Substitutions in a helical minibinder against a biotin/lipoyl-containing protein

A binder at this site has to accommodate several kinds of chemistry at once. The target, a biotin/lipoyl-containing protein from Actinomycetes (possibly one domain of it), presents acidic side chains on its strands, methionines and leucines nearby, and a long proline-rich tail. Charged groups need partners if they are to give up their water, while nonpolar groups need a close-fitting cover.

The target sequence is MARLAIRMPKMSMTMTEGEVSTWMVKVGDEVANGDVVCEVMTDKVDMEVESTVSGTLVEIVVESGTVAVGEPIGWVEGEDDGGGFGDLLTAPAATDAGPVADLPTEPEPAPQPDPQP

The starting binder, 87 residues in four helices, is SRERFFRRFMRWFYRMMYDYLYRHNEEALRVMLRRWREFYRFPRELVRRGNYKRFYRHLKRFVYYFIDEKEEARRMMREMEEFMRRQ

Here is the predicted structure of the unmutated complex.
């Protein structure tokens, strides 16, 4: 069994913190990946936060109030399934400061899925 | 089919976001373009599993992530919802 964090997600490019408003689950509840566990408010939008892990909710770190992006808001004890894909929008993208390419005046077609394996 | 829906939706969604960001926030557009492949992969899996509620939540988060202006983000959400309803 591993102790796995539910973290404050990044919900805009400039967000540094959000406000936990309401939990939909309580300590002792079983949660599954994709279950909504709480609601977070920003100046633009209220967002439902999903658990990215499965197991038993064992701690609520912040019941309500302001939390910095990326900080734990709750803890789950469960299987570390090794999926490895956390919330991609929350993780800082180390490459966001790359060189500026000329943008085409026409939109490029959406990238297609990778070719067959 | 779910795959056909996904491809059609994502082509439309990409175009909608590109057109807006090109006119209003080129820096956000560059971030979106650099990371598009990563962003594409997760919602594809959600659609493949038929998890459209989670798919919608992910797209809502995507729209508000890149669009600073609250009213413009709401407009984009309404267009997205209409597209989905017509499927």
């Amino acid at each position: 069994m591993a102790r796995l964090a539910i973290r404050m997600p990044k919900m805009s490019m400039t967000m540094t913190e959000g406000e936990v408003s309401t939990w939909m689950v309580k300590v002792g509840d079983e949660v599954a990946n994709g279950d909504v566990v709480c609601e977070v408010m920003t100046d633009k939008v209220d967002m439902e936060v999903e658990s990215t892990v499965s197991g038993t909710l064992v701690e609520i770190v912040v019941e309500s109030g302001t939390v910095a992006v990326g900080e734990p808001i709750g803890w789950v004890e469960g299987e570390d399934d090794g999926g490895g894909f956390g919330d991609l929008l929350t993780a800082p993208a180390a490459t966001d400061a790359g060189p500026v390419a000329d943008l085409p005046t026409e939109p490029e077609p959406a990238p297609q899925p990778d070719p067959q394996p | 089919s779910r795959e056909r829906f996904f491809r059609r939706f994502m082509r439309w969604f990409y175009r909608m976001m590109y057109d807006y960001l090109y006119r209003h926030n080129e820096e956000a557009l560059r971030v979106m373009l650099r990371r598009w492949r990563e962003f594409y992969r997760f919602p594809r899996e959600l659609v493949r599993r038929g998890n459209y509620k989670r798919f919608y939540r992910h797209l809502k988060r995507f729209v508000y992530y890149f669009i600073d202006e609250k009213e413009e983000a709401r407009r984009m959400m309404r267009e997205m919802e209409e597209f989905m309803r017509r499927q």

All structures and effects described here are computed predictions for the interface, not measurements. Each mutant is compared with the parent sequence, the best design up to that point. Substitutions always refer to the binder, and because they come in groups, their individual effects can only be inferred.

The first mutant, E26Y, V31E and K70R, scores about level with the parent sequence, which is kept. On helix 2, Y26 still lies against target L103 and E31 against target M13, while R70 on helix 4 still meets target K44. These contacts seem tolerant of different side chains. Binder R61 loses its hydrogen bond to target T90 at no evident net cost.

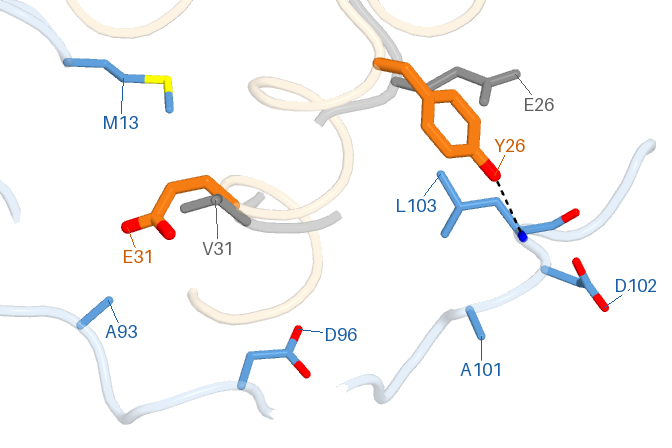
E26Y and V31E near target M13 and L103, with old side chains in gray, new ones in orange and target residues in blue. Dashes in these pictures mark polar contacts in a single prediction; the discussion ignores those that don't recur across predictions.

With D19S, F62Y and Y65M, the modelled interaction gets weaker, and the parent sequence stays. On helix 3, M65 retains the tyrosine's contacts with target K10 through M13 and L89, and Y62 leans more fully on L89. However, the binder shifts, and its E26 and R30 leave the target's tail. A flexible methionine may position the helix less firmly than an aromatic ring.

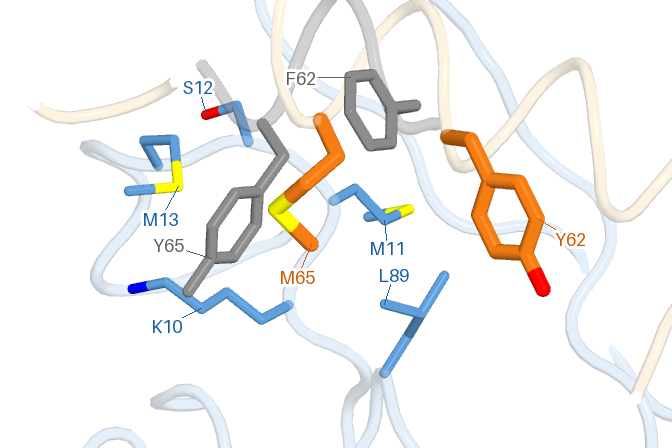
Y65M and F62Y beside target K10, M11, S12, M13 and L89.

The combination L29D, R37V and R57L is much less likely to bind, by the model, and is dropped. No reliable complex emerges, so only the old contacts offer clues. Binder R57 on helix 3 forms salt bridges with target E48 and E50, which leucine cannot do. L29D also puts a charge where the binder covers the nonpolar target L103.

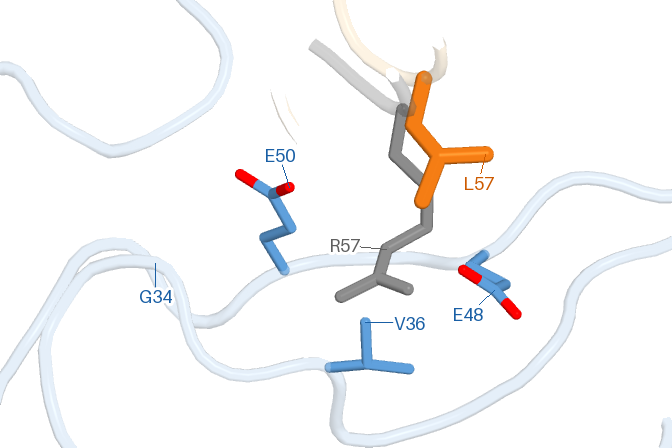
R57L with target G34, V36, E48 and E50.

R7E, Y14F and R35N leave predicted binding essentially unchanged and are not adopted. Position 7 makes no lasting contact with either charge. On helix 1, F14 stays against target P109 and A110 but loses P111, suggesting that the tyrosine hydroxyl matters little. On helix 2, N35 trades the arginine's hydrogen bond to the backbone of target L88 for simple contact with that residue.

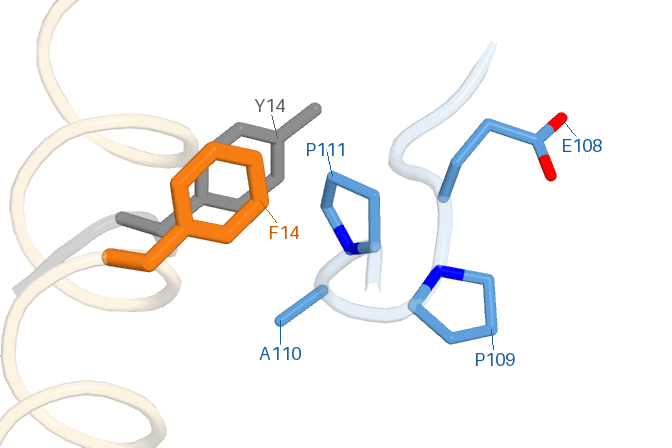
Y14F beside target E108, P109, A110 and P111.

A mutant carrying R7M, R35N and Y64Q scores below the parent sequence and is set aside. Since R35N has just been tolerated and position 7 remains away from the target, suspicion falls on Y64Q in helix 3. The tyrosine covers target V45 and M47, whereas glutamine gives up V45 and hydrogen-bonds to target T42 and K44. New polar contacts may not repay the loss of a broad ring on a nonpolar patch.

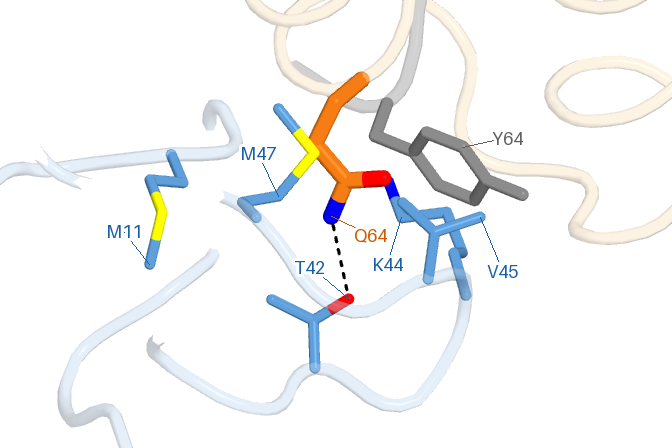
Y64Q among target M11, T42, K44, V45 and M47.

Together, R34N, W36L, E38D and R61N are predicted to diminish binding, so none is kept. From helix 3, R61 reaches the backbone of target K10 as well as M47, L89 and T90, but the shorter asparagine retains only M47. On helix 2, N34 loses hydrogen bonds to the backbone of target D96 and G98, and L36 moves from target P111 to P113 as the binder shifts. Shortened reach is a plausible common cause.

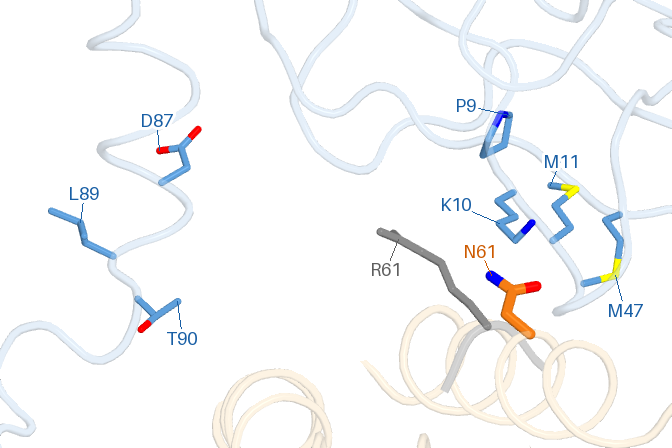
R61N with target K10, M47, L89 and T90.

For Y14F, A28S and F62M, the model finds no appreciable difference, and the parent sequence stands. The binder settles differently: F14 leaves the target's tail, S28 only grazes target M13, and binder W36 picks up target L103. M62, like the phenylalanine before it, hardly meets target L89. The tail can apparently be held in more than one way.

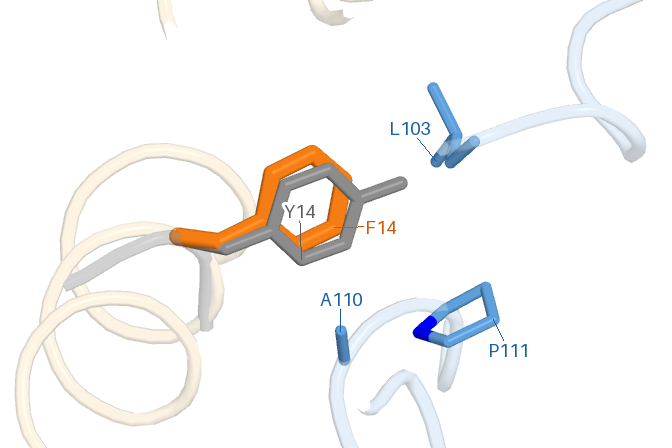
Y14F near target L103, A110 and P111, with the old binder laid onto the new pose.

Introducing Y64D, Y65M and D68Q is predicted to diminish binding sharply, and the mutant is discarded. The model cannot place it with confidence. Both neighboring tyrosines on helix 3 are gone, and aspartate would bring a charge to the patch formed by target V45 and M47. This fits the earlier losses with Y64Q and Y65M, although D68Q, near target K44, could also contribute.

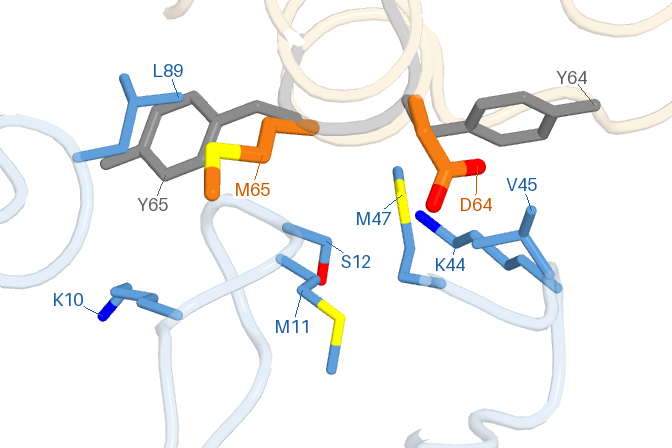
Y65M and Y64D near target M11, V45, M47 and L89, with the mutant laid onto the earlier design's pose.

The mutant with Y40W, R44E and R57L is predicted to bind more weakly and does not replace the parent sequence. L57 still touches target E50, but the salt bridges to E48 and E50 and the hydrogen bond to the backbone of target G34 disappear. On helix 2, W40 adds contact with target P111, and E44 loses only a glancing one. The missing positive charge at 57 is the likeliest explanation.

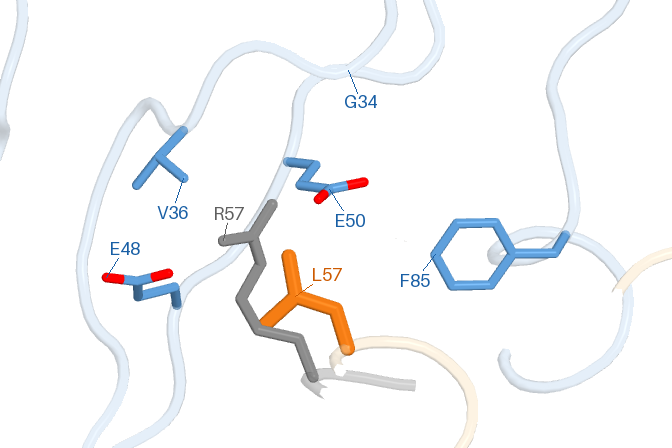
R57L facing target G34, V36, E48 and E50.

With N25D, F39W, L46I and H58Q, the modelled interaction gets stronger, and this mutant becomes the parent sequence. On helix 3, Q58 donates a hydrogen bond to target E50, where histidine had no lasting partner. On helix 2, W39 puts a larger ring against target L89, which binder F66 now also touches. D25 and I46 stay clear of the target, so Q58 and W39 are the more plausible contributors.

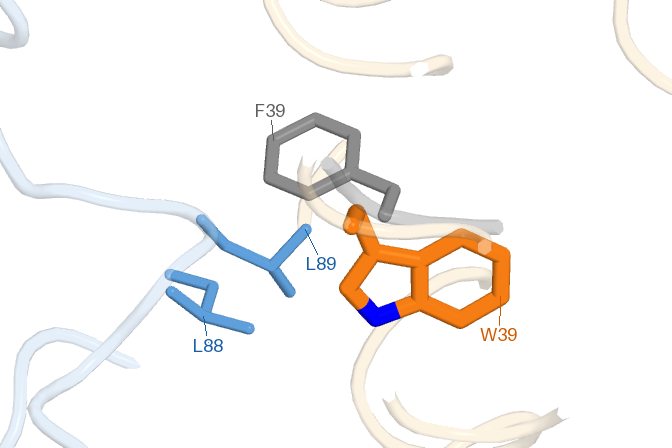
F39W beside target L88 and L89.

L29W, R35E, R44L and F66V score far below the new parent sequence and are rejected. The binder shifts, and all four positions end up out of contact. In the parent sequence, R35 forms a salt bridge with target D96, which glutamate would repel. Binder L29 covers target L103, and F66 covers target M13 and L89; tryptophan may be too bulky for the first role and valine too small for the second.

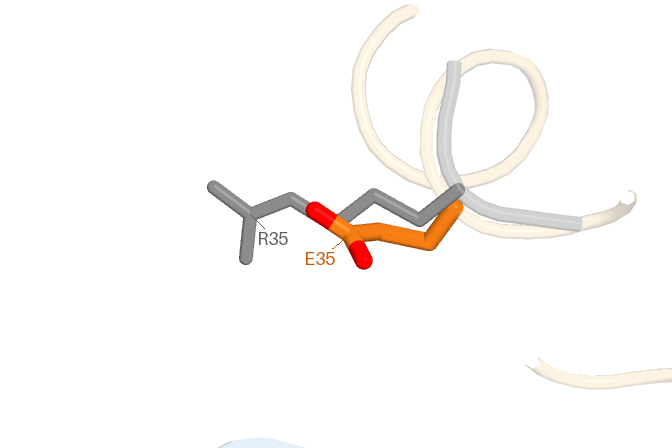
R35E, with the old binder laid onto the new pose and no target residue close enough to be drawn.

Predicted binding holds steady with R7V, D19N and R44H, so the parent sequence is retained. V7 loses the arginine's contact with target P113, N19 still brushes target P107, and H44 brushes target Q116 instead of D114. These contacts along the tail appear to contribute little.

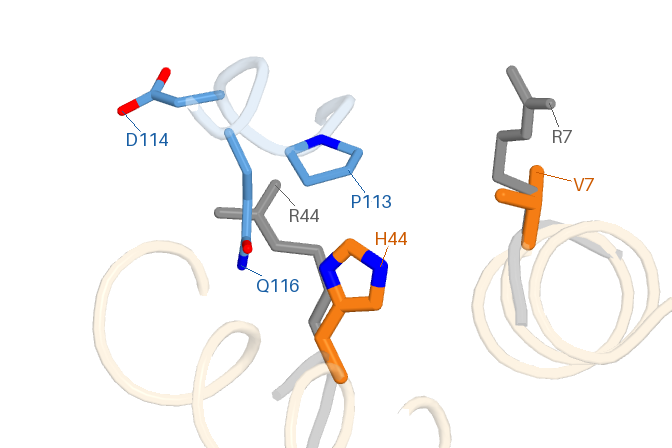
R44H and R7V near target P113, D114 and Q116.

The set R35M, R37D and E79D is predicted to boost binding and is carried forward as the parent sequence. On helix 2, M35 exchanges the arginine's salt bridge and backbone hydrogen bond for nonpolar contact with target L89 and A94. Binder W39, F62 and F66 let go of L89, while R61 gains it, along with a hydrogen bond to target T90. D37 only skims target P111 and D79 is off the interface, which points to methionine's fit as the likely gain.

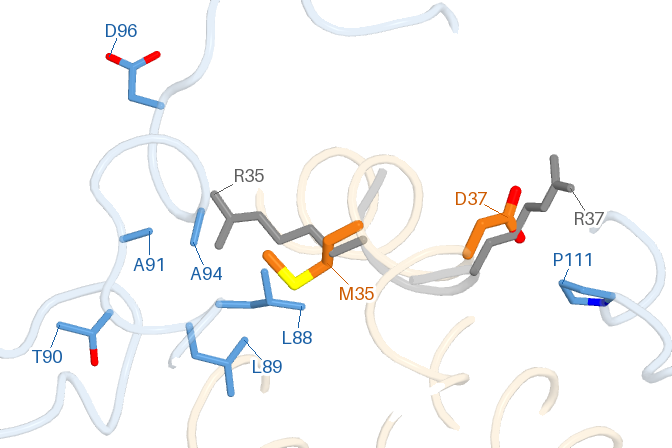
R35M and R37D with target L89, A94, D96 and P111.

A mutant with R7F, Y22T, R54Q and R57N is predicted to bind much more weakly and is not kept. The two helix 3 arginines supply salt bridges to target E48 and E50. In their place, N57 makes a neutral hydrogen bond to E50 and Q54 scarcely reaches it, so polarity seems a poor replacement for charge. On helix 1, T22 also loses the tyrosine's hydrogen bond to the backbone of target T105.

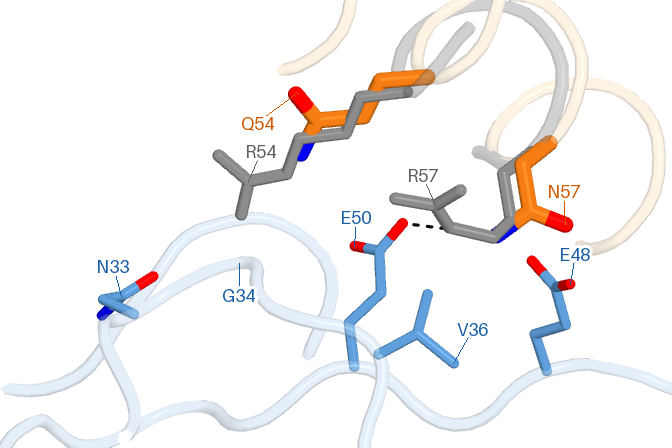
R57N and R54Q with target N33, G34, E48 and E50.

R30V, M35Q and R61F make the binder far less likely to bind, by the model, and the parent sequence remains. There is no trustworthy complex to inspect. Phenylalanine cannot reproduce the salt bridge from R61 to target D87, or its hydrogen bonds to target K10 and T90. Q35 would also put a polar amide against target L89 and A94, whereas R30 has only light contacts to lose.

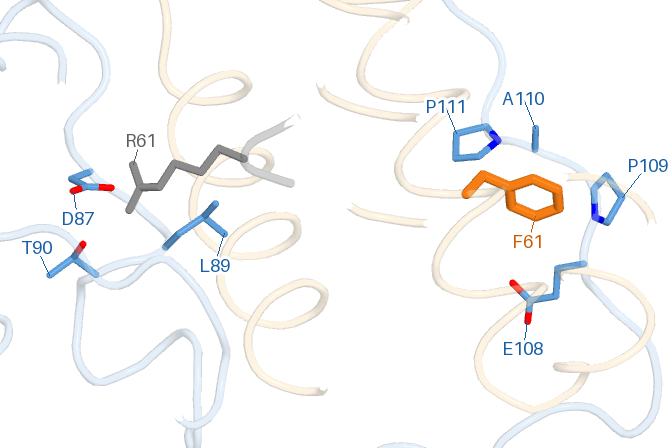
R61F near target D87, L89 and T90, with the mutant laid onto the earlier design's pose.

Combining Y18W, M35A and Y64D gives a mutant that scores far below the parent sequence and is likewise left behind. Its placement is again uncertain. As before, D64 would offer a carboxylate to the nonpolar target V45 and M47. Alanine at 35 probably falls short of target L89 and A94, and the effect of a larger ring at 18, beside target P107, cannot be separated out.

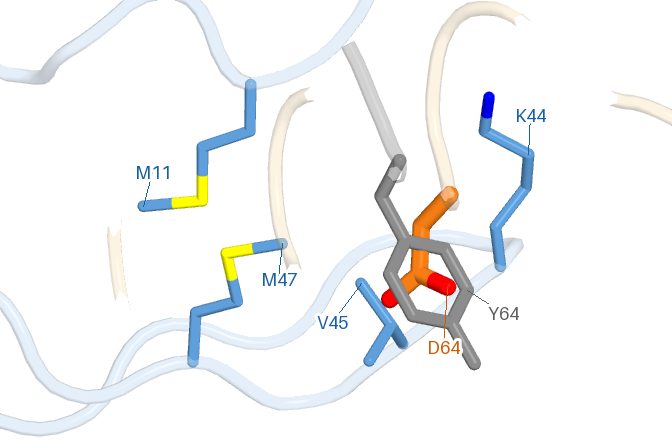
Y64D near target K44, V45 and M47, with the mutant laid onto the earlier design's pose.

The substitutions R4L, Y14V, V31L and R54Q weaken the modelled interaction and are not adopted. V14 keeps contact with target A110 and P111, and L31 adds target A94, although binder F66 loses target M13. Q54 hydrogen-bonds to target E50 but forfeits the salt bridge and the hydrogen bond to target N33. With R57 still present, this suggests that R54 has a value of its own.

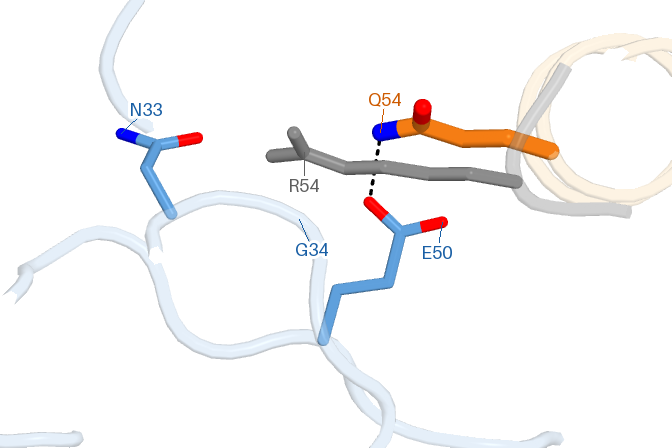
R54Q beside target N33, G34 and E50.

With R4F, Y14F, R54S and Q58L, predicted binding falls steeply, leaving the parent sequence in place. Position 4 does not engage the target, and Y14F has been tolerated before. The likelier cause lies at target E50, which gets only a hydrogen bond from S54 in place of a salt bridge, and nothing from L58. Binder R61 also loses its salt bridge to target D87.

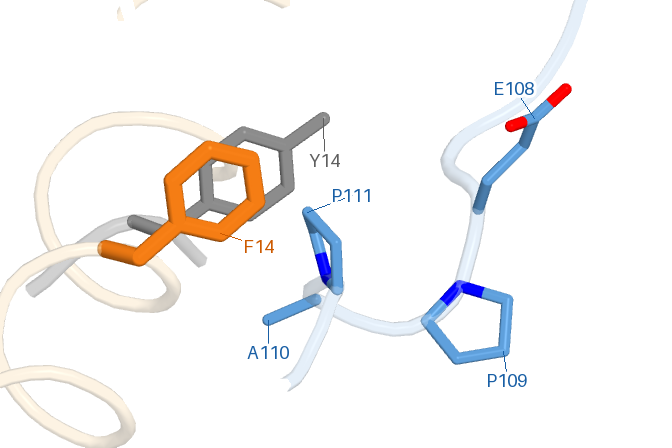
Y14F with target E108, P109, A110 and P111.

The best design overall carries N25D, R35M, R37D, F39W, L46I, H58Q and E79D. It scores far above the starting binder, and its interface is predicted with confidence.

Its sequence is SRERFFRRFMRWFYRMMYDYLYRHDEEALRVMLRMWDEWYRFPREIVRRGNYKRFYRQLKRFVYYFIDEKEEARRMMRDMEEFMRRQ

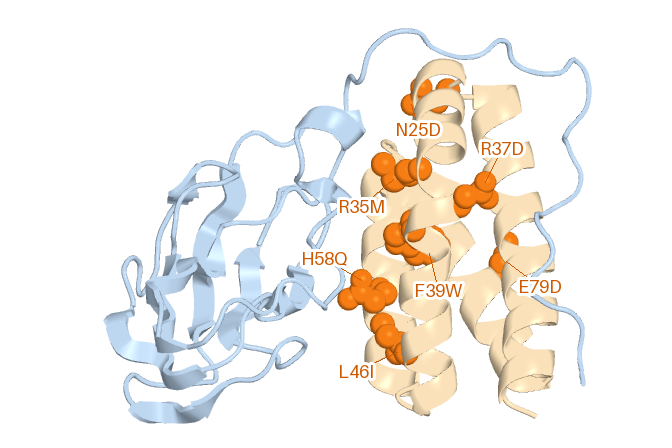
The final complex, with the target in pale blue, the binder in pale orange and side chains that differ from the start as orange spheres.

The predictions favor a binder whose helix 3 carries much of the interface. Arginines at 54 and 57 and a hydrogen-bond donor such as glutamine at 58 suit the target's acidic E48 and E50. An arginine at 61 reaches from the backbone of target K10 to D87 and T90. Tyrosines at 64 and 65 cover target V45, M47 and the K10 to M13 loop. On helix 2, the favored choices are methionine at 35, against target L89 and A94, and leucine at 29, against target L103. Binder positions 7, 14, 26, 31 and 44 appear more forgiving.

The predictions argue against removing the positive charges at 54, 57 or 61, giving up the rings at 64 and 65, or placing acidic side chains at 29, 35 or 64. Since no substitution was tested alone, the best-supported preferences are those that recur across different mutants: long, positively charged side chains for the target's carboxylates, and aromatic cover for its methionine-rich patch.